The target is an ATPase domain-containing protein from Thermococcaceae. Its site combines helices and loops bearing tyrosines, lysines and arginines.

Target sequence: MPCKNFFTTRPIMEEDCLWDKRRKIVDDLFRTVLRGNIAILLGPRRVGKTSVVNVISQKFAKRRNHHYIYFNFSRFIGARAISIADIEPKRTSLKLITTSKSYVISLKGISVEVRKTSIEEFTSDFSTLVRILSQNSERGLLIFDEAQVLARLKNLDFRGLIQEITDSYPNISMIFTGSMPGLLIEYLNPGPDKPNFMRASETFTLSRWNVEEGLEFLKKGFESYGISVRNELELERAVKELGGIPGFISYYGITVINLVRSGVPVEKALPRALEESKRYALEEWKKDLEAFLNVYNSPIYVEVMKVLASSYPTALKGAEVYRRMNRAPKRIQHIYKYLDVLEKVGFIRSEGGKYWIEDPILRELLT

Starting binder, an 81-residue minibinder: SSKKIMKTLKDIIEIVEKMPGYDPGLEDRAEDLIDKAEERPLTKEEIEKAKKLLKDMKDRYGEKSDELKKLFEELEKELNS

Structure prediction before any mutation:
């Protein structure tokens, strides 16, 4: 049976609803997890990372005595800080009871309470939870979605718990995902002077689609809805103008379907859907930028990006960015610190000492 | 004293710029205060800016090490004396 919701903007839970091109990364990541190893899944927002980990969690839980606990930090991307109270399972294959002060997870008649109001209690309780999970499962899996947010946990360095898990429980695997790849990698790499909690780890990347990938996805999706679209050039334009982002391309796809089903001819539906999808994408990028600026404390970030957006397609060296700014940092060398953050967050790219904004929607927002 | 505030801010910057998720925007705010404190005692308004900066740094970096916790406590004492 074909998937009823091929063009979805919501995270997928069922493997049969994943586009076929995603199955390779699911299989590879799942093998890493089954070996007891750490998987790191990187990629921009709305590229499908949550769908991949959702499918993996479901596949994992189907295996005998395999249990997972899923933590999601997406709602905190714009939070200046988080607390231990925010480290709470969103979903698990186990029984979960949540209160304002704690949560309880039950496995094989054993209940573990994790208290959320005291650092000392939380740390001890969380360690106990993982120990009980390890002792009563063939394999356990902990998933931390948008895990770069953990760097903003107040009054506790969560990497201490990650290290303990890595050192003590070879049958517990972990997945870390992040839409800010440089920040996540920086957080998880503790440096040469500390125990390496990244024992057999593997990094996976979900990239923007190129035009061919996006076109193939749209054609398969329209076919699954029984709609024939002959104008491939217009579909290619939509993929390019939406930046190859699967979430925006899916929005475009379902918008076309809804217009056609309401009686709009295909040739008129395509440009109307693209216009609406760009408006939707602009609002989503506006929210992402606002979330970033709530966390990062300088108007310089936006001014750097405005210079880069105005210069596109010409990539600029840091010194060229500095010279073009209306309000630059006092010290020219500080421009590189701002550029470094913007690159780690995934808003800009660099090559050969030159910088640019890859995303066409972000460029439009800034111009 | 503004000299002690300056020294404590420099010590904090050295630690946080090596941490995951550091923010050069916070560092620039600290360096502006450092530069002014090097030239003259900080004004009442600059002390209030430093208090806000301390809050923002605590919110972002927390007290993830004993050394950083100690420095935040020292800065808070210096700003309130």
């Amino acid at each position: 049976m074909p998937c009823k919701n091929f063009f979805t903007t919501r995270p997928i839970m069922e493997e049969d609803c994943l586009w076929d091109k995603r199955r390779k990364i699911v299989d590879d990541l799942f093998r890493t997890v089954l070996r007891g190893n750490i998987a790191i899944l990187l990629g921009p927002r709305r590229v499908g990372k949550t769908s991949v980990v959702n499918v993996i969690s479901q596949k994992f839980a189907k295996r005998r005595n395999h249990h997972y606990i899923y933590f999601n930090f997406s709602r905190f991307i714009g939070a200046r800080a988080i607390s231990i109270a925010d480290i709470e399972p969103k979903r698990t294959s186990l029984k979960l009871i949540t209160t304002s002060k704690s949560y309880v997870i039950s496995l094989k008649g054993i209940s573990v309470e994790v208290r959320k109001t005291s650092i000392e209690e939380f740390t001890s309780d969380f360690s106990t939870l993982v120990r009980i999970l390890s002792q009563n499962s063939e394999r356990g899996l902990l998933i931390f979605d948008e895990a770069q947010v953990l760097a903003r946990l107040k009054n506790l360095d969560f990497r201490g718990l990650i290290q303990e898990i890595t050192d003590s429980y070879p049958n517990i695997s972990m997945i870390f995902t992040g839409s800010m790849p440089g920040l996540l990698i920086e957080y998880l790499n503790p440096g040469p002077d500390k125990p390496n909690f990244m024992r057999a780890s593997e990094t996976f990347t979900l990239s923007r689609w190129n035009v061919e990938e996006g076109l193939e996805f749209l054609k398969k999706g329209f076919e699954s809805y029984g709609i024939s679209v002959r104008n491939e050039l217009e579909l290619e334009r939509a993929v390019k103008e939406l930046g190859g982002i699967p979430g925006f391309i899916s929005y475009y796809g379902i918008t076309v379907i809804n217009l056609v089903r309401s009686g709009v001819p295909v040739e008129k539906a395509l440009p109307r859907a693209l216009e609406e999808s760009k408006r939707y994408a602009l609002e989503e990028w506006k929210k992402d930028l606002e979330a970033f600026l709530n966390v990062y404390n300088s108007p310089i970030y936006v001014e750097v990006m405005k210079v880069l957006a105005s210069s596109y397609p010409t990539a600029l060296k840091g010194a060229e960015v500095y010279r073009r700014m209306n309000r630059a940092p006092k010290r020219i060398q500080h421009i590189y610190k701002y550029l470094d953050v913007l690159e780690k967050v995934g808003f800009i790219r660099s090559e050969g000492g030159k910088y640019w904004i890859e995303d066409p929607i972000l460029r439009e927002l800034l111009t | 004293s503004s000299k002690k505030i300056m020294k404590t801010l420099k010590d904090i910057i050295e630690i946080v710029e090596k941490m995951p998720g550091y923010d050069p925007g916070l560092e620039d705010r600290a360096e502006d205060l450092i530069d002014k404190a090097e030239e003259r005692p900080l004004t009442k308004e600059e002390i209030e800016k430093a208090k806000k900066l301390l809050k923002d740094m605590k919110d972002r970096y927390g007290e993830k090490s004993d050394e950083l916790k100690k420095l935040f406590e020292e800065l808070e004492k210096e700003l309130n004396s």

All structures and binding effects here are computed estimates that only experiments could confirm. Each design mutates the parent, the best binder so far.

Is the design with glutamine in place of Tyr22 and lysine in place of Asp59 a weaker or stronger partner for the target?

Prediction: Much weaker, it appears, with no reliable pose. Tyr22 only grazes the target, but Asp59 forms a salt bridge with target Lys154, which lysine might repel.

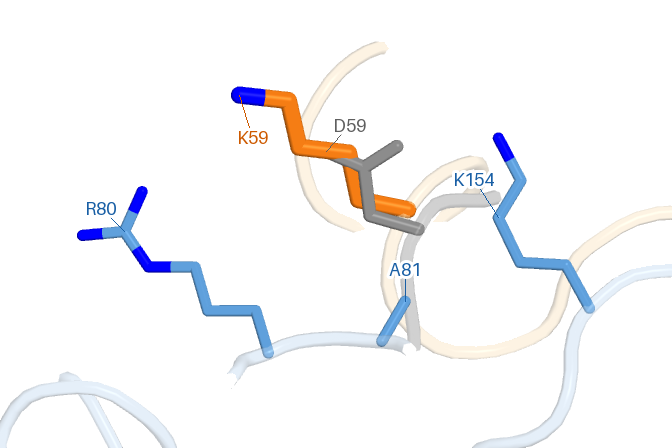
Lysine in place of Asp59 near target Arg80 and Lys154, with the old side chain gray, the new orange and the target blue. Throughout, dashed lines are the polar contacts of just the one model drawn; some don't hold up in repeat predictions, and the text doesn't count them.

With glutamine in place of Glu17 and threonine in place of Asp59, how well does the binder bind?

Prediction: Probably better than before. Position 17 still just brushes target Lys337, while Thr59 trades the salt bridge for packing against target Arg80, suggesting that charge is dispensable here. This becomes the parent.

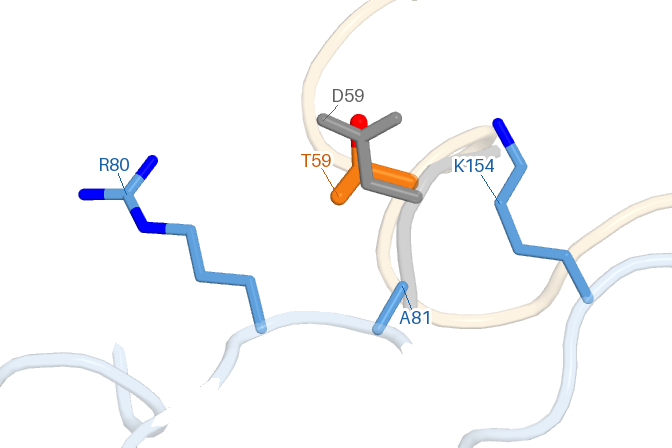
Threonine in place of Asp59, with target Arg80 and Lys154.

Can glutamate in place of Asp23 and tryptophan in place of Asp35 out-bind the parent?

Prediction: No, the design falls short. Asp23 hydrogen-bonds to target Asn297 and Tyr301, and Asp35 pairs with target Lys330. In a different pose, Glu23 meets target Arg80 and Trp35 lies against target Pro329, His334 and Tyr338, apparently a poor exchange.

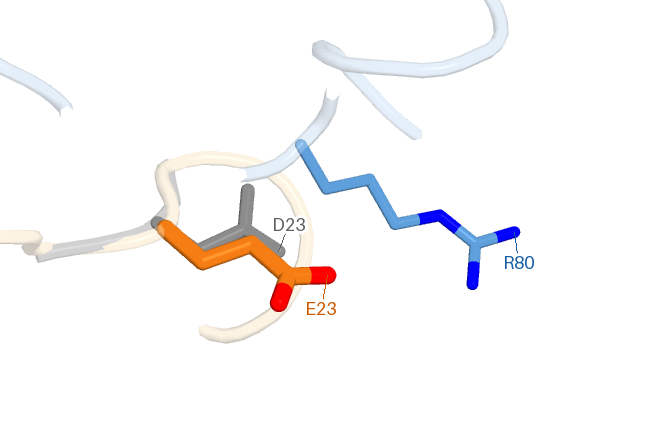
Glutamate in place of Asp23 near target Arg80, with the old binder superimposed on the new pose.

Do glutamate in place of Asp35 and aspartate in place of Lys64 improve complementarity?

Prediction: No, binding worsens greatly. Glu35 keeps the bridge to target Lys330. Lys64's hydrogen bonds to the backbone of target Ala151 and Leu153 disappear, and Asp64 sits near target Asp157, so repulsion is a likely contributor.

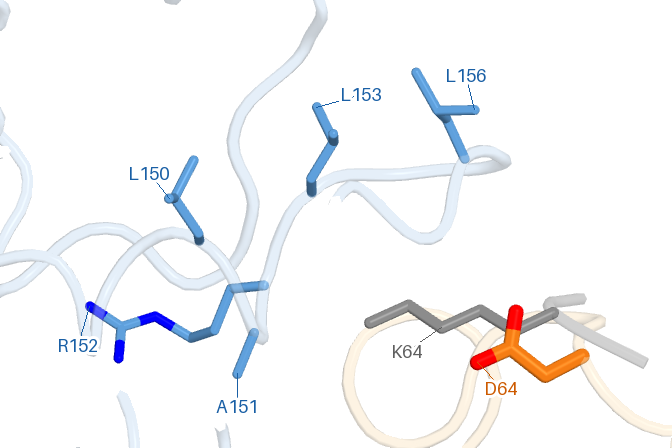
Aspartate in place of Lys64, with target Ala151, Leu153 and Leu156.

Do tyrosine in place of Pro24 and valine in place of Thr59 make the binder stickier?

Prediction: No, far less sticky, and the pose is uncertain. Pro24, in the binder's second helix, nestles among target Tyr301, Lys337, Tyr338 and Val341, where tyrosine may be too large. Valine's effect beside target Arg80 cannot be separated out.

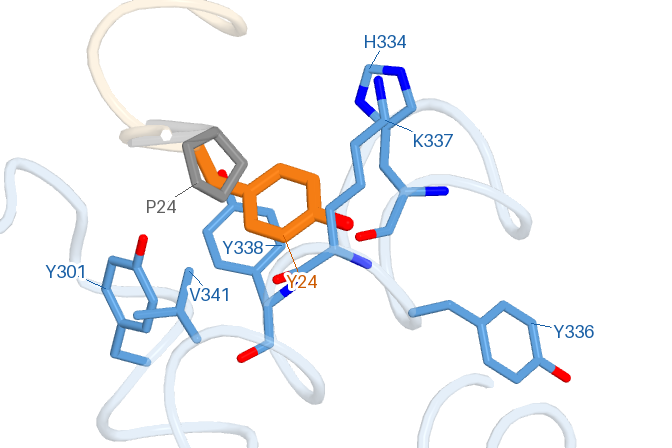
Tyrosine in place of Pro24, superimposed on the parent's pose, with target Tyr301, Lys337, Tyr338 and Val341.

With glutamine in place of Glu27 and tyrosine in place of Lys64, would binding suffer?

Prediction: Yes, severely. Gln27 loses the salt bridge to target Lys337, and Tyr64 rests on target Asn155 without lysine's hydrogen bonds. The pose shifts, also separating binder Asp23 from its hydrogen-bond partner, target Asn297.

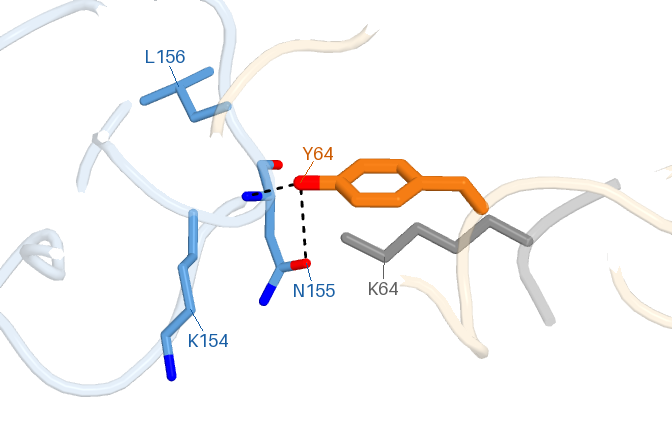
Tyrosine in place of Lys64 near target Asn155, with the old binder superimposed on the new pose.

Do leucine in place of Pro24 and glutamine in place of Glu63 give a weaker or stronger partner?

Prediction: Much weaker, it appears, with no dependable pose. Glu63 bonds to target Asn155 through its backbone, which glutamine could also do. Suspicion falls on losing proline's compact ring among the target's tyrosines.

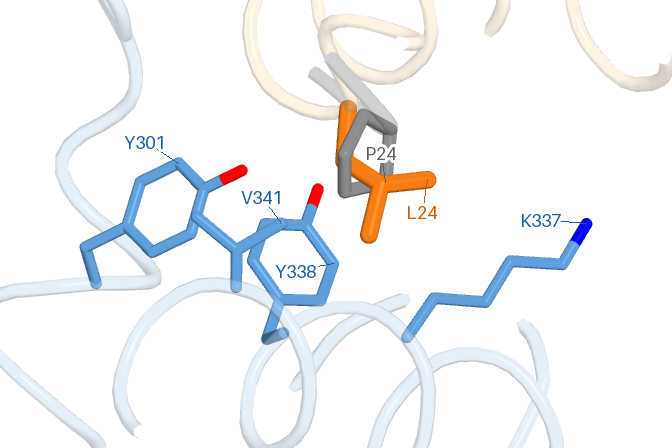
Leucine in place of Pro24, with target Tyr301, Lys337, Tyr338 and Val341.

With tryptophan in place of both Asp28 and Asp35, how well does the binder bind?

Prediction: Probably far less well, and no clear pose emerges. Asp28 hydrogen-bonds to target His334 and Tyr338, and Asp35 pairs with target Lys330. Bulky, uncharged rings plausibly suit this basic patch poorly.

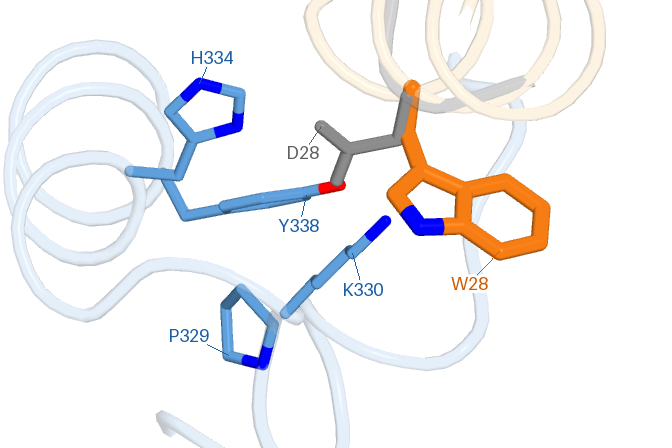
Tryptophan in place of Asp28, superimposed on the parent's pose, with target His334 and Tyr338.

Can tryptophan in place of Pro20 and glutamate in place of Pro24 out-bind the parent?

Prediction: No, the design falls far short, without a trustworthy pose. Pro20 leans on target Tyr187 and may shape the binder's loop. Glutamate at 24 would bring charge into largely nonpolar surroundings.

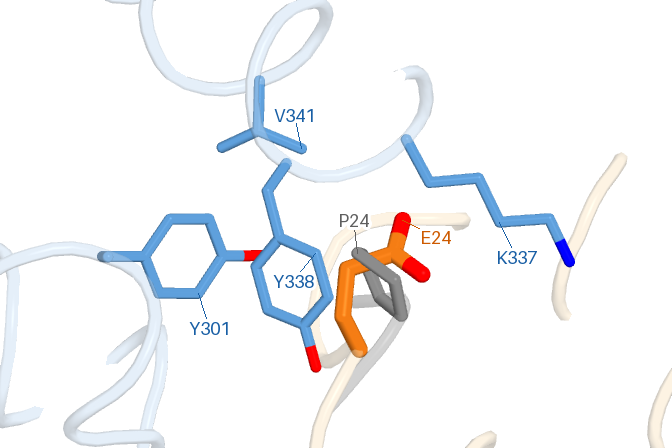
Glutamate in place of Pro24, with target Tyr301, Lys337, Tyr338 and Val341.

Do phenylalanine in place of Arg60 and aspartate in place of Ser65 improve complementarity?

Prediction: Yes, binding improves. Arg60 hydrogen-bonds to target Tyr296 and the backbone of target Val295. Phe60 packs against both, perhaps gaining by burying nonpolar surface. Position 65 makes no lasting contact either way. Both mutations carry forward.

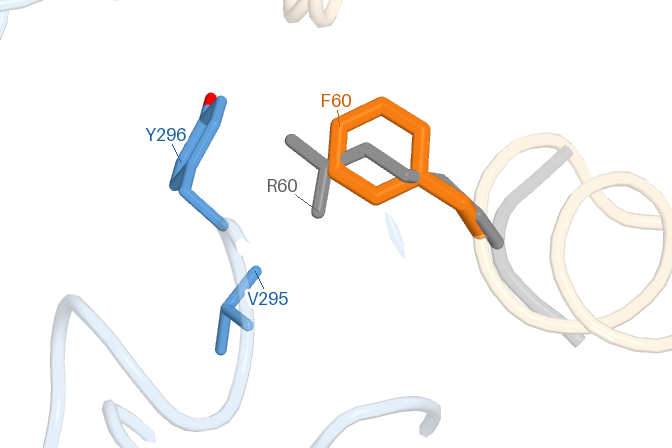
Phenylalanine in place of Arg60, with target Val295 and Tyr296.

Do valine in place of Asp56 and glutamine in place of Glu63 make the binder stickier?

Prediction: No, less sticky. Val56 gives up the salt bridge to target Arg80, and binder Glu31 loses its hydrogen bond to target His334. Gln63 gains a backbone bond to target Asn155, apparently too little to compensate.

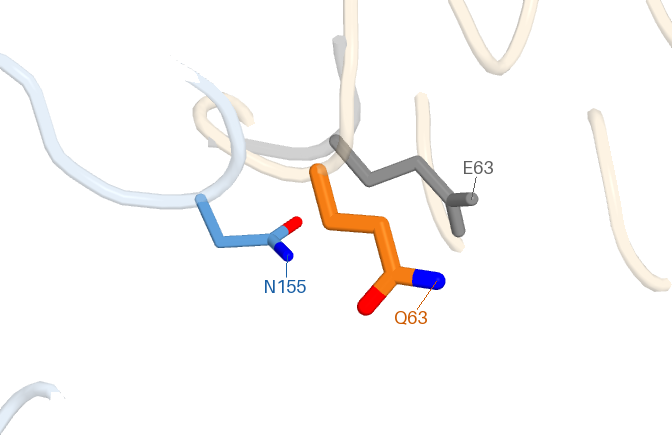
Glutamine in place of Glu63, with target Asn155.

With tyrosine in place of Gly21 and aspartate in place of Gly25, would binding suffer?

Prediction: Yes, it would. Tyr21 swaps a backbone bond to target Glu186 for packing on target Ala151, Arg152 and Leu183, and Asp25 adds a hydrogen bond to target Ser298. But binder Tyr22, Glu27 and Asp28 lose packing, so the larger side chains may disturb their neighbours.

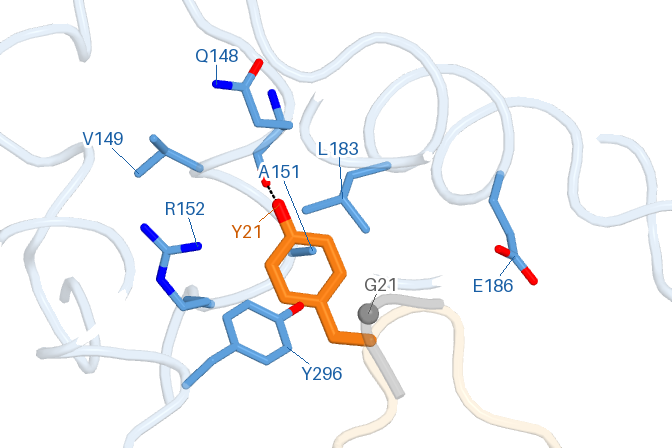
Tyrosine in place of Gly21, with target Ala151, Arg152, Leu183 and Glu186.

Do aspartate in place of Thr59 and arginine in place of Phe60 give a weaker or stronger partner?

Prediction: Weaker, it appears. The original polar contacts with target Lys154, Val295 and Tyr296 return, but the binder's loop at 20–22 loses contacts. Since Gln17 and Asp65 remain, the Thr59–Phe60 pair evidently matters in itself.

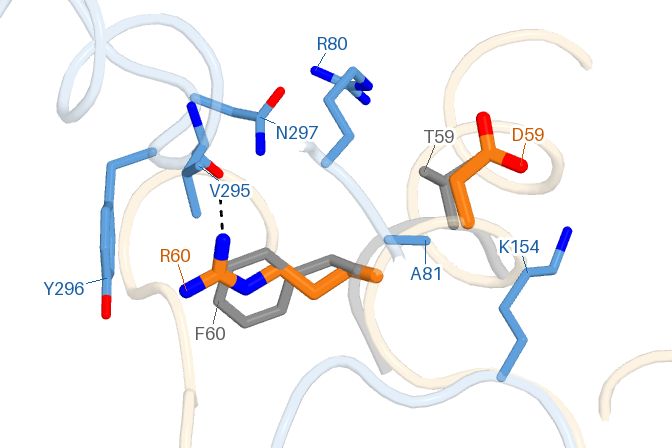
Aspartate in place of Thr59 and arginine in place of Phe60, with target Arg80, Lys154, Val295 and Tyr296.

With alanine in place of Gly25 and glutamate in place of Asp28, how well does the binder bind?

Prediction: Probably better than before. Ala25, a good helix former, packs on target Tyr338 where glycine made a backbone bond. The longer Glu28 drops the hydrogen bond to target His334, keeps that to Tyr338, and reaches target Pro329 and the Lys330 backbone. Binder Asp56 loses its salt bridge, which thus seems expendable. This becomes the parent.

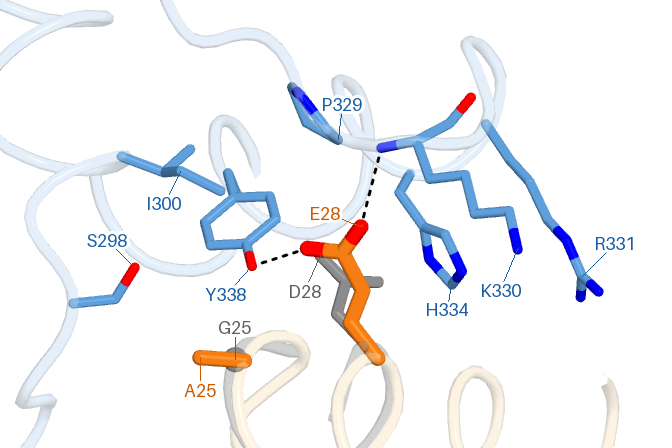
Alanine in place of Gly25 and glutamate in place of Asp28, with target Pro329, Lys330, His334 and Tyr338.

Can isoleucine in place of Gly21 and tryptophan in place of Thr59 out-bind the parent?

Prediction: No, it roughly ties. Ile21 exchanges the bond to target Glu186 for packing on target Tyr187, Trp59 only skims target Arg80, and binder Tyr22 gains a hydrogen bond to target Asp340. Gains and losses may cancel, and the parent stays.

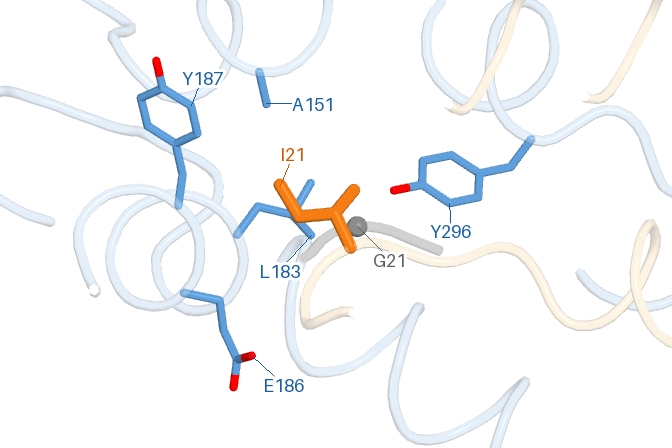
Isoleucine in place of Gly21, with target Glu186 and Tyr187.

The best design carries Gln17, Ala25, Glu28, Thr59, Phe60 and Asp65, and is predicted to bind far better than the starting binder.

Final sequence: SSKKIMKTLKDIIEIVQKMPGYDPALEERAEDLIDKAEERPLTKEEIEKAKKLLKDMKTFYGEKDDELKKLFEELEKELNS

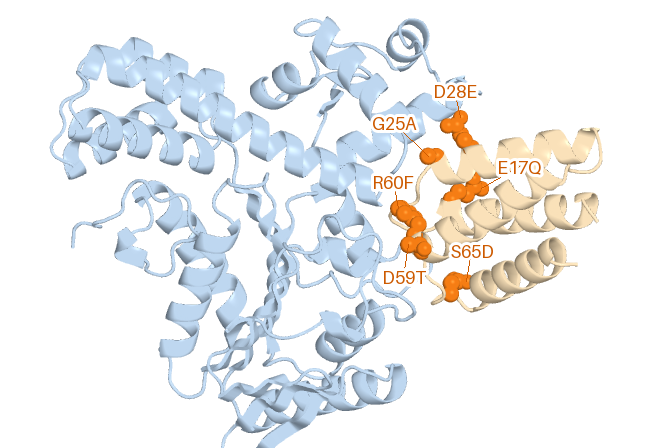
The final complex, with the target pale blue, the binder pale orange and the mutated side chains as orange spheres.

Mutations came in pairs, so individual roles remain inferences. The predictions favor a compact proline at binder position 24 among target Tyr301, Tyr338 and Val341, flanked by Asp23 bonding to Tyr301 and a small Ala25. Acidic side chains at 27, 28, 31 and 35 suit target Lys330, Arg331, His334 and Lys337. Further along, they favor Thr59 against target Arg80, aromatic Phe60 on target Val295 and Tyr296, and Lys64 bonding to the backbone of target Ala151 and Leu153. They argue against replacing Pro24 or Lys64, putting tryptophans on the acidic face, or placing lysine at 59 beside the target's own positive charges.